Nanobody variants against UDP-glucose 4-epimerase

Target, UDP-glucose 4-epimerase: METDDTTTPPRGVLAAAPGLPGETNSRVALTQPALDLLRRLRGQHGPLMFHQSGGCCDGSSPMCYPAGDFITSEADVLLGVFDLDGEALEFWMSREQFEYWKHTHLTVDVVTGRGSGFSVEAPEGKRFLIRSRLMGS

Starting nanobody, numbered sequentially along the chain: EVQLVESGGRLVRTGGSLRLSCAASGSTFSKLSMGWFRQAPGKEREVVALISPRGLFIWHADFVKGRFTISRDNAKNTVYLQMNSLKPEDTAVYYCAAHDIRTEYDYWGQGTQVTVSS

Predicted structure:
Amino acid sequence: METDDTTTPPRGVLAAAPGLPGETNSRVALTQPALDLLRRLRGQHGPLMFHQSGGCCDGSSPMCYPAGDFITSEADVLLGVFDLDGEALEFWMSREQFEYWKHTHLTVDVVTGRGSGFSVEAPEGKRFLIRSRLMGS
Amino acid sequence: EVQLVESGGRLVRTGGSLRLSCAASGSTFSKLSMGWFRQAPGKEREVVALISPRGLFIWHADFVKGRFTISRDNAKNTVYLQMNSLKPEDTAVYYCAAHDIRTEYDYWGQGTQVTVSS
């Protein structure tokens, strides 16, 4: 079976350092296409960040902004920090959403297609996409 | 709930200028991504320009690049579209749109008509 495309979750090639206090296991990773797209967007827009506020399940889309463009608060959880070629890229999640996702590992993938239209990747006809699995599975 | 009200659309001559305004209410404006879209009769709605919550990401469609400029004033809860060197092809209804990342809702104004005469 050519399983990676339809039945096996896409492989994360870069894991974020855990953002939550006391945790040692990464909660979020990037696929190779996501990493490649982020490198290009970083060159265009400077340092970047992710924020996931909504979306129920697998297939939701985090927003990508220039770092500092979205102001985080007590309502947000830092899920992880990626080292993007020596520069930190933070992945934030709303605390409300974290209550639904706290037992899952997230992998950020990229697909061709129209997302919300307001994320920095949207003008390229791309959309970041969450792939999820239960942690420990 | 976010409410968006556009203003400033009118008839102008080719080569003229307009400034559209979009006033937002009902949410924390500084957390909204904003955009201008347009729809000409018989055509699909198309994105004209986008601006992120604090203005660190600004994007303009190629067909307006160098002529139109999106901006925002978060103190006034307002997004603008400065339109210069107008062409008859710019004739359309212009819509203000917002994306609220915390609710994931997209909001749209009712539109303002821009007509460019030759």

All structures and binding outcomes here were predicted by computation, and none was measured.

1. The binder mutation His99Leu ranked lower than the starting design, which remained the template. His99, in CDR3, had rested against target Phe118, whereas the leucine variant could not be placed reliably. A flat ring may suit this aromatic neighbour better than a branched aliphatic chain.

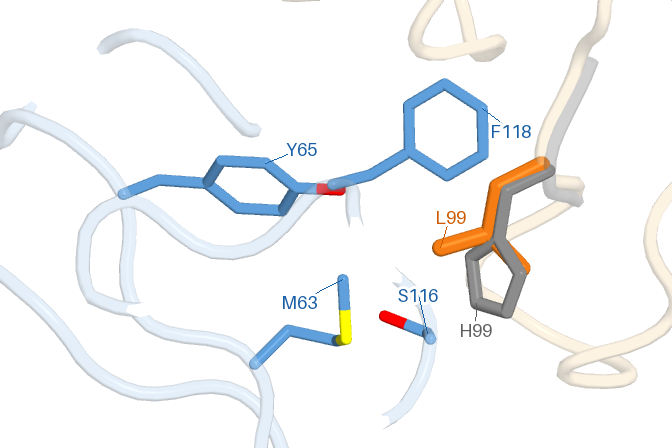
His99Leu near target Met63, Tyr65, Ser116 and Phe118, with the old side chain gray, the new one orange and target residues blue. Each close-up shows one of several predicted models, with close polar atoms joined by dashes; the text counts only contacts that most of the models share.

2. Ser33Ile, Ile101Tyr and Arg102Asn together scored far below the template. In CDR1, Ser33 had hydrogen-bonded to target Tyr65. In CDR3, Ile101 had lain against target Tyr65 and Phe70, and Arg102 had formed a salt bridge with target Asp76. The mutations removed a hydroxyl and a charge while adding bulk, but no dependable pose emerged, and their effects could not be separated.

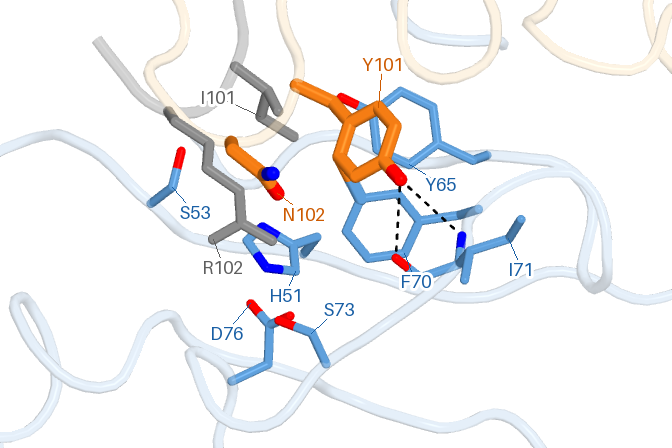
Ile101Tyr and Arg102Asn near target Tyr65, Phe70 and Asp76.

3. Combining Arg54Asn, Ile101Val and Arg102Tyr lowered the rank. Arg54, in CDR2, had hydrogen-bonded to the backbone of target Gly68 and touched target Asp69 and Ile71. The variant's placement was uncertain. As in trial 2, losing the charge opposite target Asp76 was one possible cause among several.

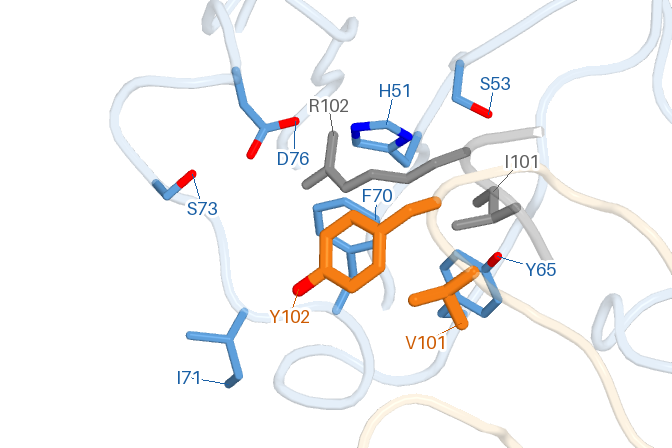
Arg102Tyr and Ile101Val beside target Tyr65, Phe70 and Asp76.

4. With Leu50Ile, Gly55Met and His99Tyr, the design scored about level with the template, which was retained. Binder residue 50 still met target Phe118, and binder residue 55 still only grazed target Asp69. Tyr99 kept the contact with target Phe118 and also reached target Met63 and Ser116, consistent with a ring being suitable there.

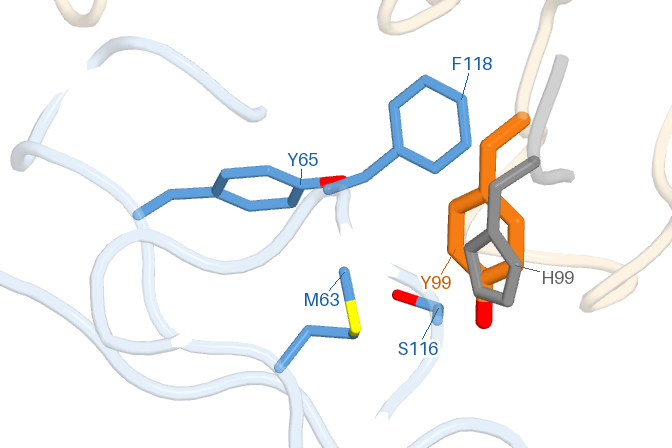
His99Tyr among target Met63, Tyr65, Ser116 and Phe118.

5. Arg54His left the rank essentially unchanged and was not kept. Histidine lost the hydrogen bond to target Gly68 but preserved the backbone bond to target Asp69 and the packing against target Asp69 and Ile71. Arginine's length and charge therefore seemed dispensable.

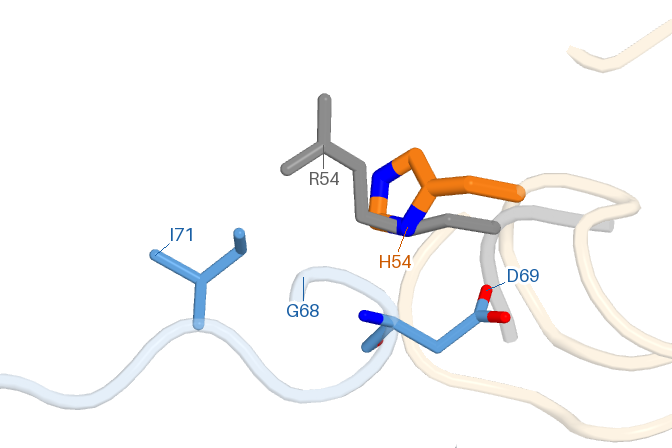
Arg54His beside target Gly68, Asp69 and Ile71.

6. Asp106Glu ranked alongside the template and was set aside. This CDR3 aspartate had only skimmed target Phe118, and the longer glutamate merely brushed target Ser116 and Phe118, probably too lightly to matter.

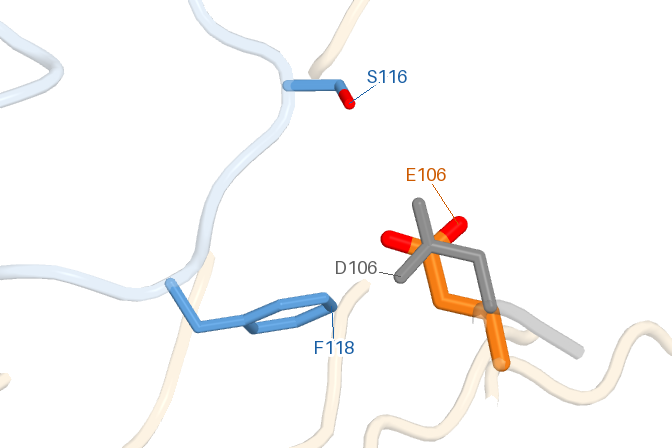
Asp106Glu near target Ser116 and Phe118.

7. Ile101Leu scored far above the template and replaced it. Leucine kept the packing against target Tyr65 and Phe70 and added target Asp69, while its backbone hydrogen bond moved from target Ser53 to Tyr65. Binder His99 also gained a bond to target Tyr65, and binder Glu104 traded target Gly54 for Ser53 and Met63. Moving the side-chain branch away from the backbone may have let CDR3 settle more comfortably.

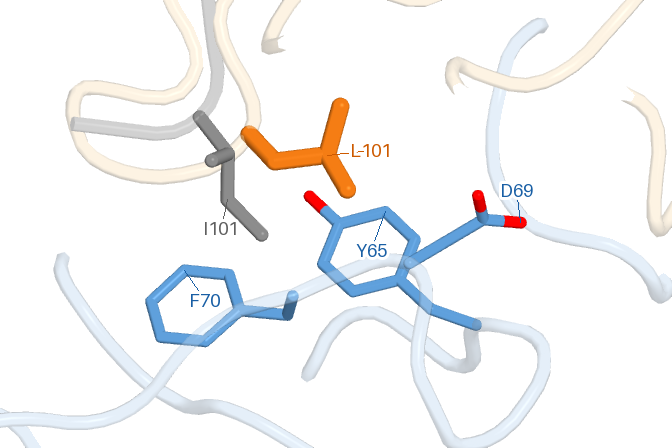
Ile101Leu with target Tyr65, Asp69 and Phe70, the old binder overlaid on the new pose.

8. His99Val ranked far lower than the new template. Histidine had contacted target Met63 and Phe118 and hydrogen-bonded to target Tyr65; valine yielded no trustworthy model of the complex. Like the leucine of trial 1, it offered neither a ring nor a polar group, suggesting that this site favors at least one of them.

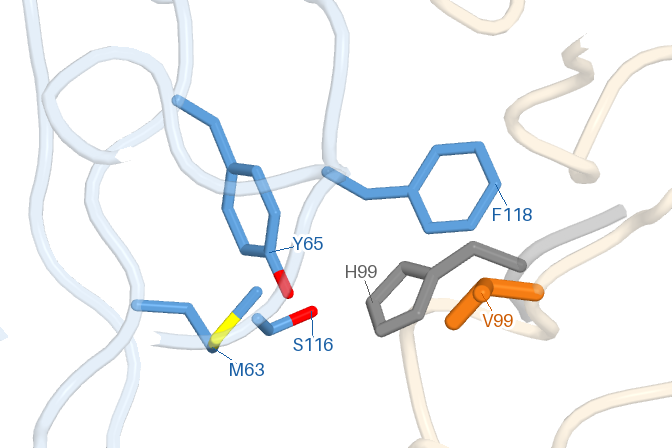
His99Val among target Met63, Tyr65, Ser116 and Phe118.

9. Leu101Pro ranked higher and became the template. Proline kept target Phe70, gave up target Tyr65 and Asp69, and made a backbone hydrogen bond to target Ser53. Elsewhere, binder Lys31 bonded to the backbone of target Ile71 and binder Pro53 met target Tyr65, although binder His99 lost its bond to that tyrosine. A stiffer loop may have offset the reduced packing at the mutated site.

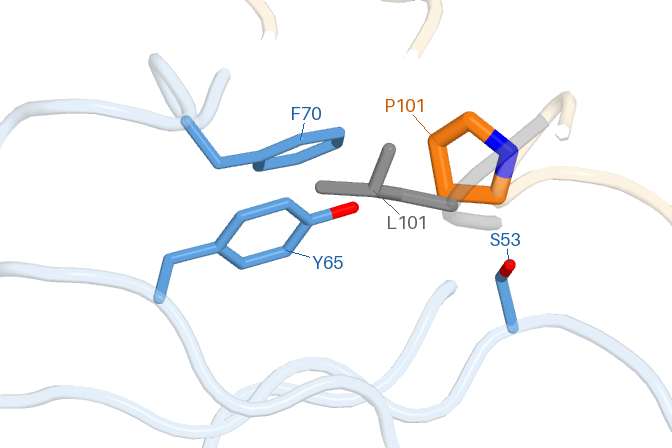
Leu101Pro with target Ser53, Tyr65 and Phe70, the old binder overlaid on the new pose.

10. Arg54Asn, Pro101Leu and Asp106Glu jointly scored far below the template. The binder shifted, leaving Asn54 without a stable partner and breaking the bond from binder Ser52 to target Asp69. Leu101 lay against target Tyr65, Asp69 and Phe70, and Glu106 bonded to target Ser116. The loosened hold of CDR2 may have outweighed these contacts, though no single mutation could be blamed.

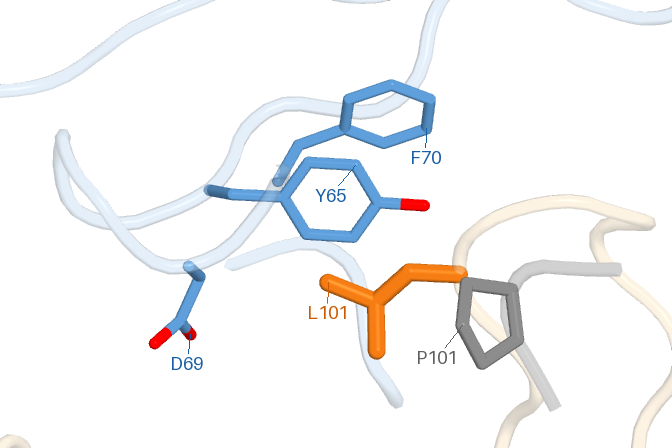
Pro101Leu with target Tyr65, Asp69 and Phe70, the old binder overlaid on the new pose.

11. Glu104His dropped the design far below the template. The CDR3 glutamate had contacted target Gly54 and Gly55. Histidine instead hydrogen-bonded to target His51 and Ser53 and pressed against target Gln52 and Met63. Meanwhile, binder Lys31, Pro53 and Phe57 lost contacts with target Ile71, Tyr65 and Pro123, respectively, so the local gain may have cost fit elsewhere.

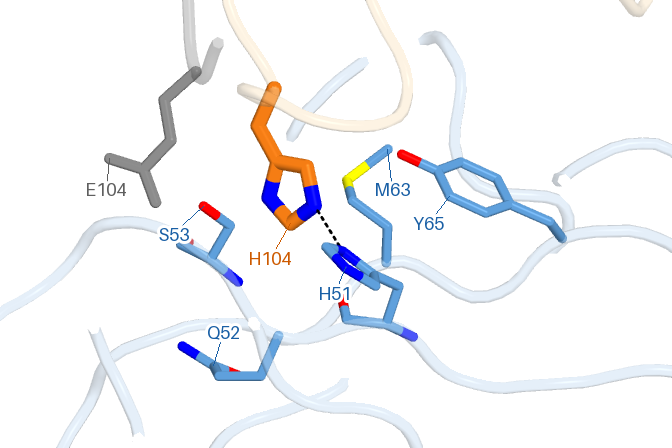
Glu104His with target His51, Gln52, Ser53 and Met63, the old binder overlaid on the new pose.

12. Ala97Ser ranked far lower than the template. At the base of CDR3, both side chains made only glancing contact with target Phe118, and the contacts did not explain the result.

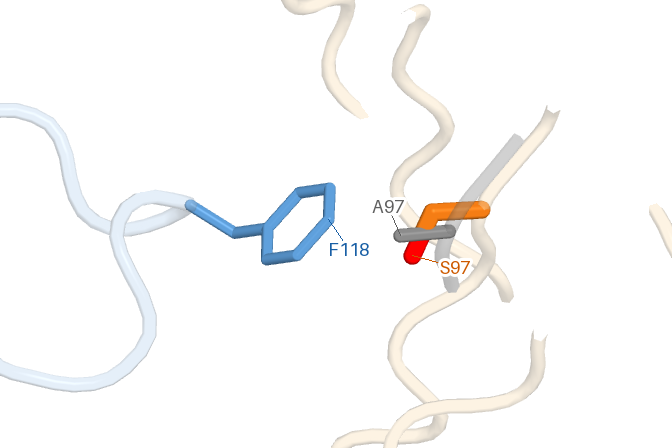
Ala97Ser beside target Phe118.

13. The variant carrying Ser52Asp, Arg102Ser and Asp106Glu scored below the template. Asp52 replaced a hydrogen bond to target Asp69 with a like charge close by, and Ser102 gave up the salt bridge to target Asp76. The pose shifted, with Glu106 bonding to target Ser116. Either electrostatic change could have hurt on this acidic surface, but neither was isolated.

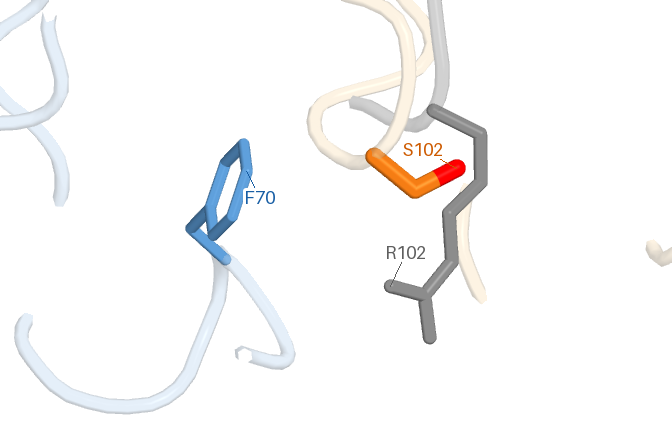
Arg102Ser near target Phe70, the old binder overlaid on the new pose.

14. Arg54Asn alone scored above the template and was carried forward. Asparagine gave up target Gly68 and Ile71, kept its own backbone bond to target Asp69, and added a hydrogen bond to that residue's backbone. A short amide appeared to suit this loop, so the lower ranks in trials 3 and 10 probably depended on the accompanying mutations or the template.

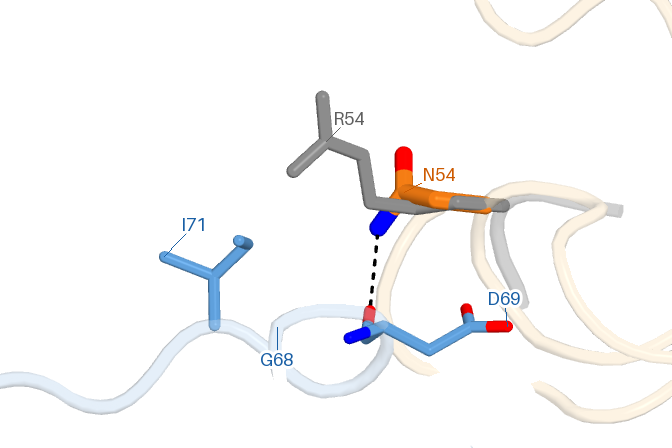
Arg54Asn beside target Gly68, Asp69 and Ile71.

15. Arg102Trp ranked far below the template. Arginine had supplied the salt bridge to target Asp76 and a backbone bond to target Ser53. Tryptophan lay against target Gly55 and Cys56 in a different binding pose, suggesting that the charge pair had helped orient the nanobody.

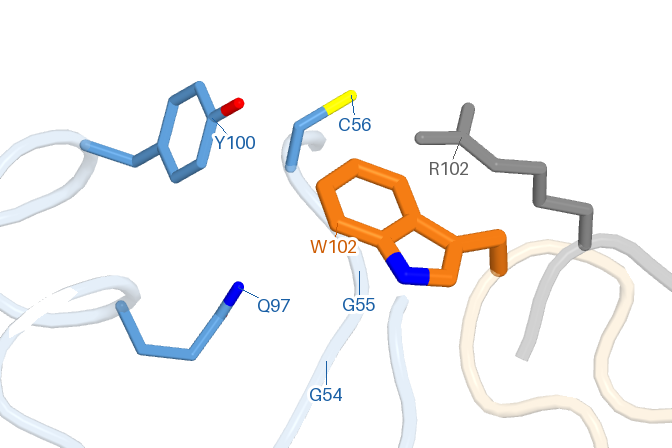
Arg102Trp with target Gly54, Gly55 and Cys56, the old binder overlaid on the new pose.

16. Leu56Val scored far lower than the template. This CDR2 leucine had packed against target Pro66 and Asp69 and bonded to the latter through its backbone. No convincing pose was obtained with valine, which may have been too short or too crowded near the backbone to do the same.

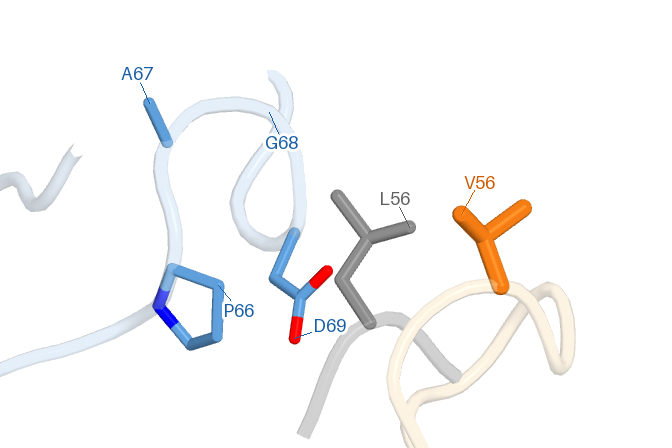
Leu56Val near target Pro66, Ala67, Gly68 and Asp69.

17. Gly55Arg, Pro101Leu and Glu104His together ranked higher, and all were kept. Arg55, like glycine, scarcely reached target Asp69. Leu101 regained its packing and backbone bond with target Tyr65. Where Glu104 had lacked a steady partner in this template, His104 bonded to target His51 and contacted target Gln52, Ser53 and Met63. Binder Asn54 also rearranged its bonds to target Gly68 and Asp69. Leu101 had ranked below proline and His104 had fared badly alone, so the gain probably depended on context and could not be assigned to one mutation.

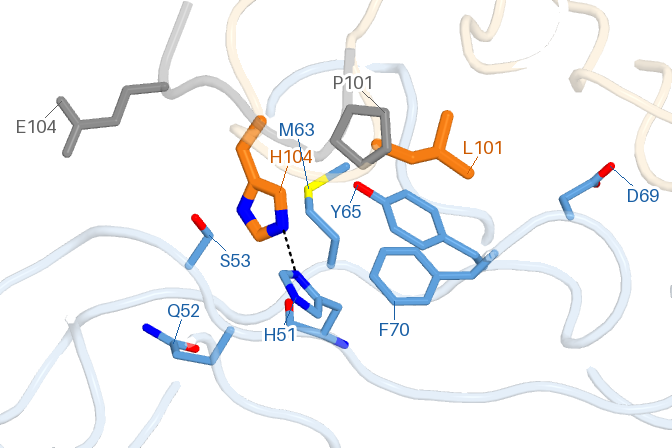
Pro101Leu and Glu104His with target His51, Met63, Tyr65 and Phe70, the old binder overlaid on the new pose.

The design from trial 17 was the best overall and ranked far above the start, differing from it by Arg54Asn, Gly55Arg, Ile101Leu and Glu104His.

Final sequence: EVQLVESGGRLVRTGGSLRLSCAASGSTFSKLSMGWFRQAPGKEREVVALISPNRLFIWHADFVKGRFTISRDNAKNTVYLQMNSLKPEDTAVYYCAAHDLRTHYDYWGQGTQVTVSS

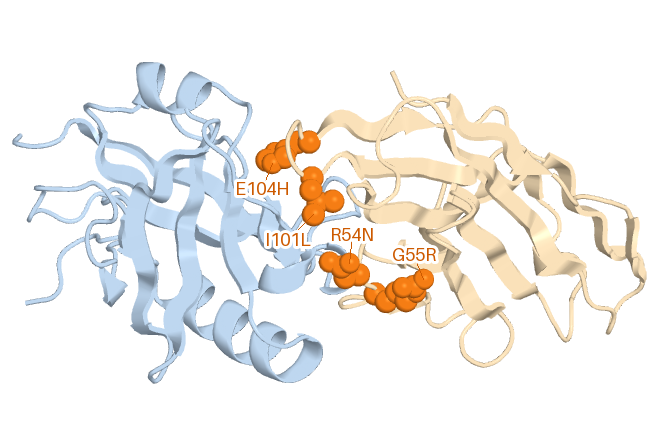
The final complex, with the target pale blue, the binder pale orange and side chains that differ from the start as orange spheres.

The predictions favored a binder that surrounded target Phe118, here with Ser33, Phe37, Leu50, Ala97, His99 and Asp106. Binder position 99 did best with a polar ring, and position 97 with alanine rather than serine. In CDR2, the small neutral hydrogen-bonding residues Ser52 and Asn54 suited target Asp69, while the large hydrophobic Leu56, Phe57 and Trp59 covered the patch around target Pro66 and Pro123. In CDR3, the models favored leucine or proline at 101 against target Phe70, and Arg102 opposite target Asp76. Framework Glu44 paired with target Arg114 but was never varied.

The predictions argued against aliphatic residues at binder position 99, valine at 56, loss of the positive charge at 102 and, less certainly, an acid at 52. Binder His104 was favored only in combination, so it would need reassessing on any other template.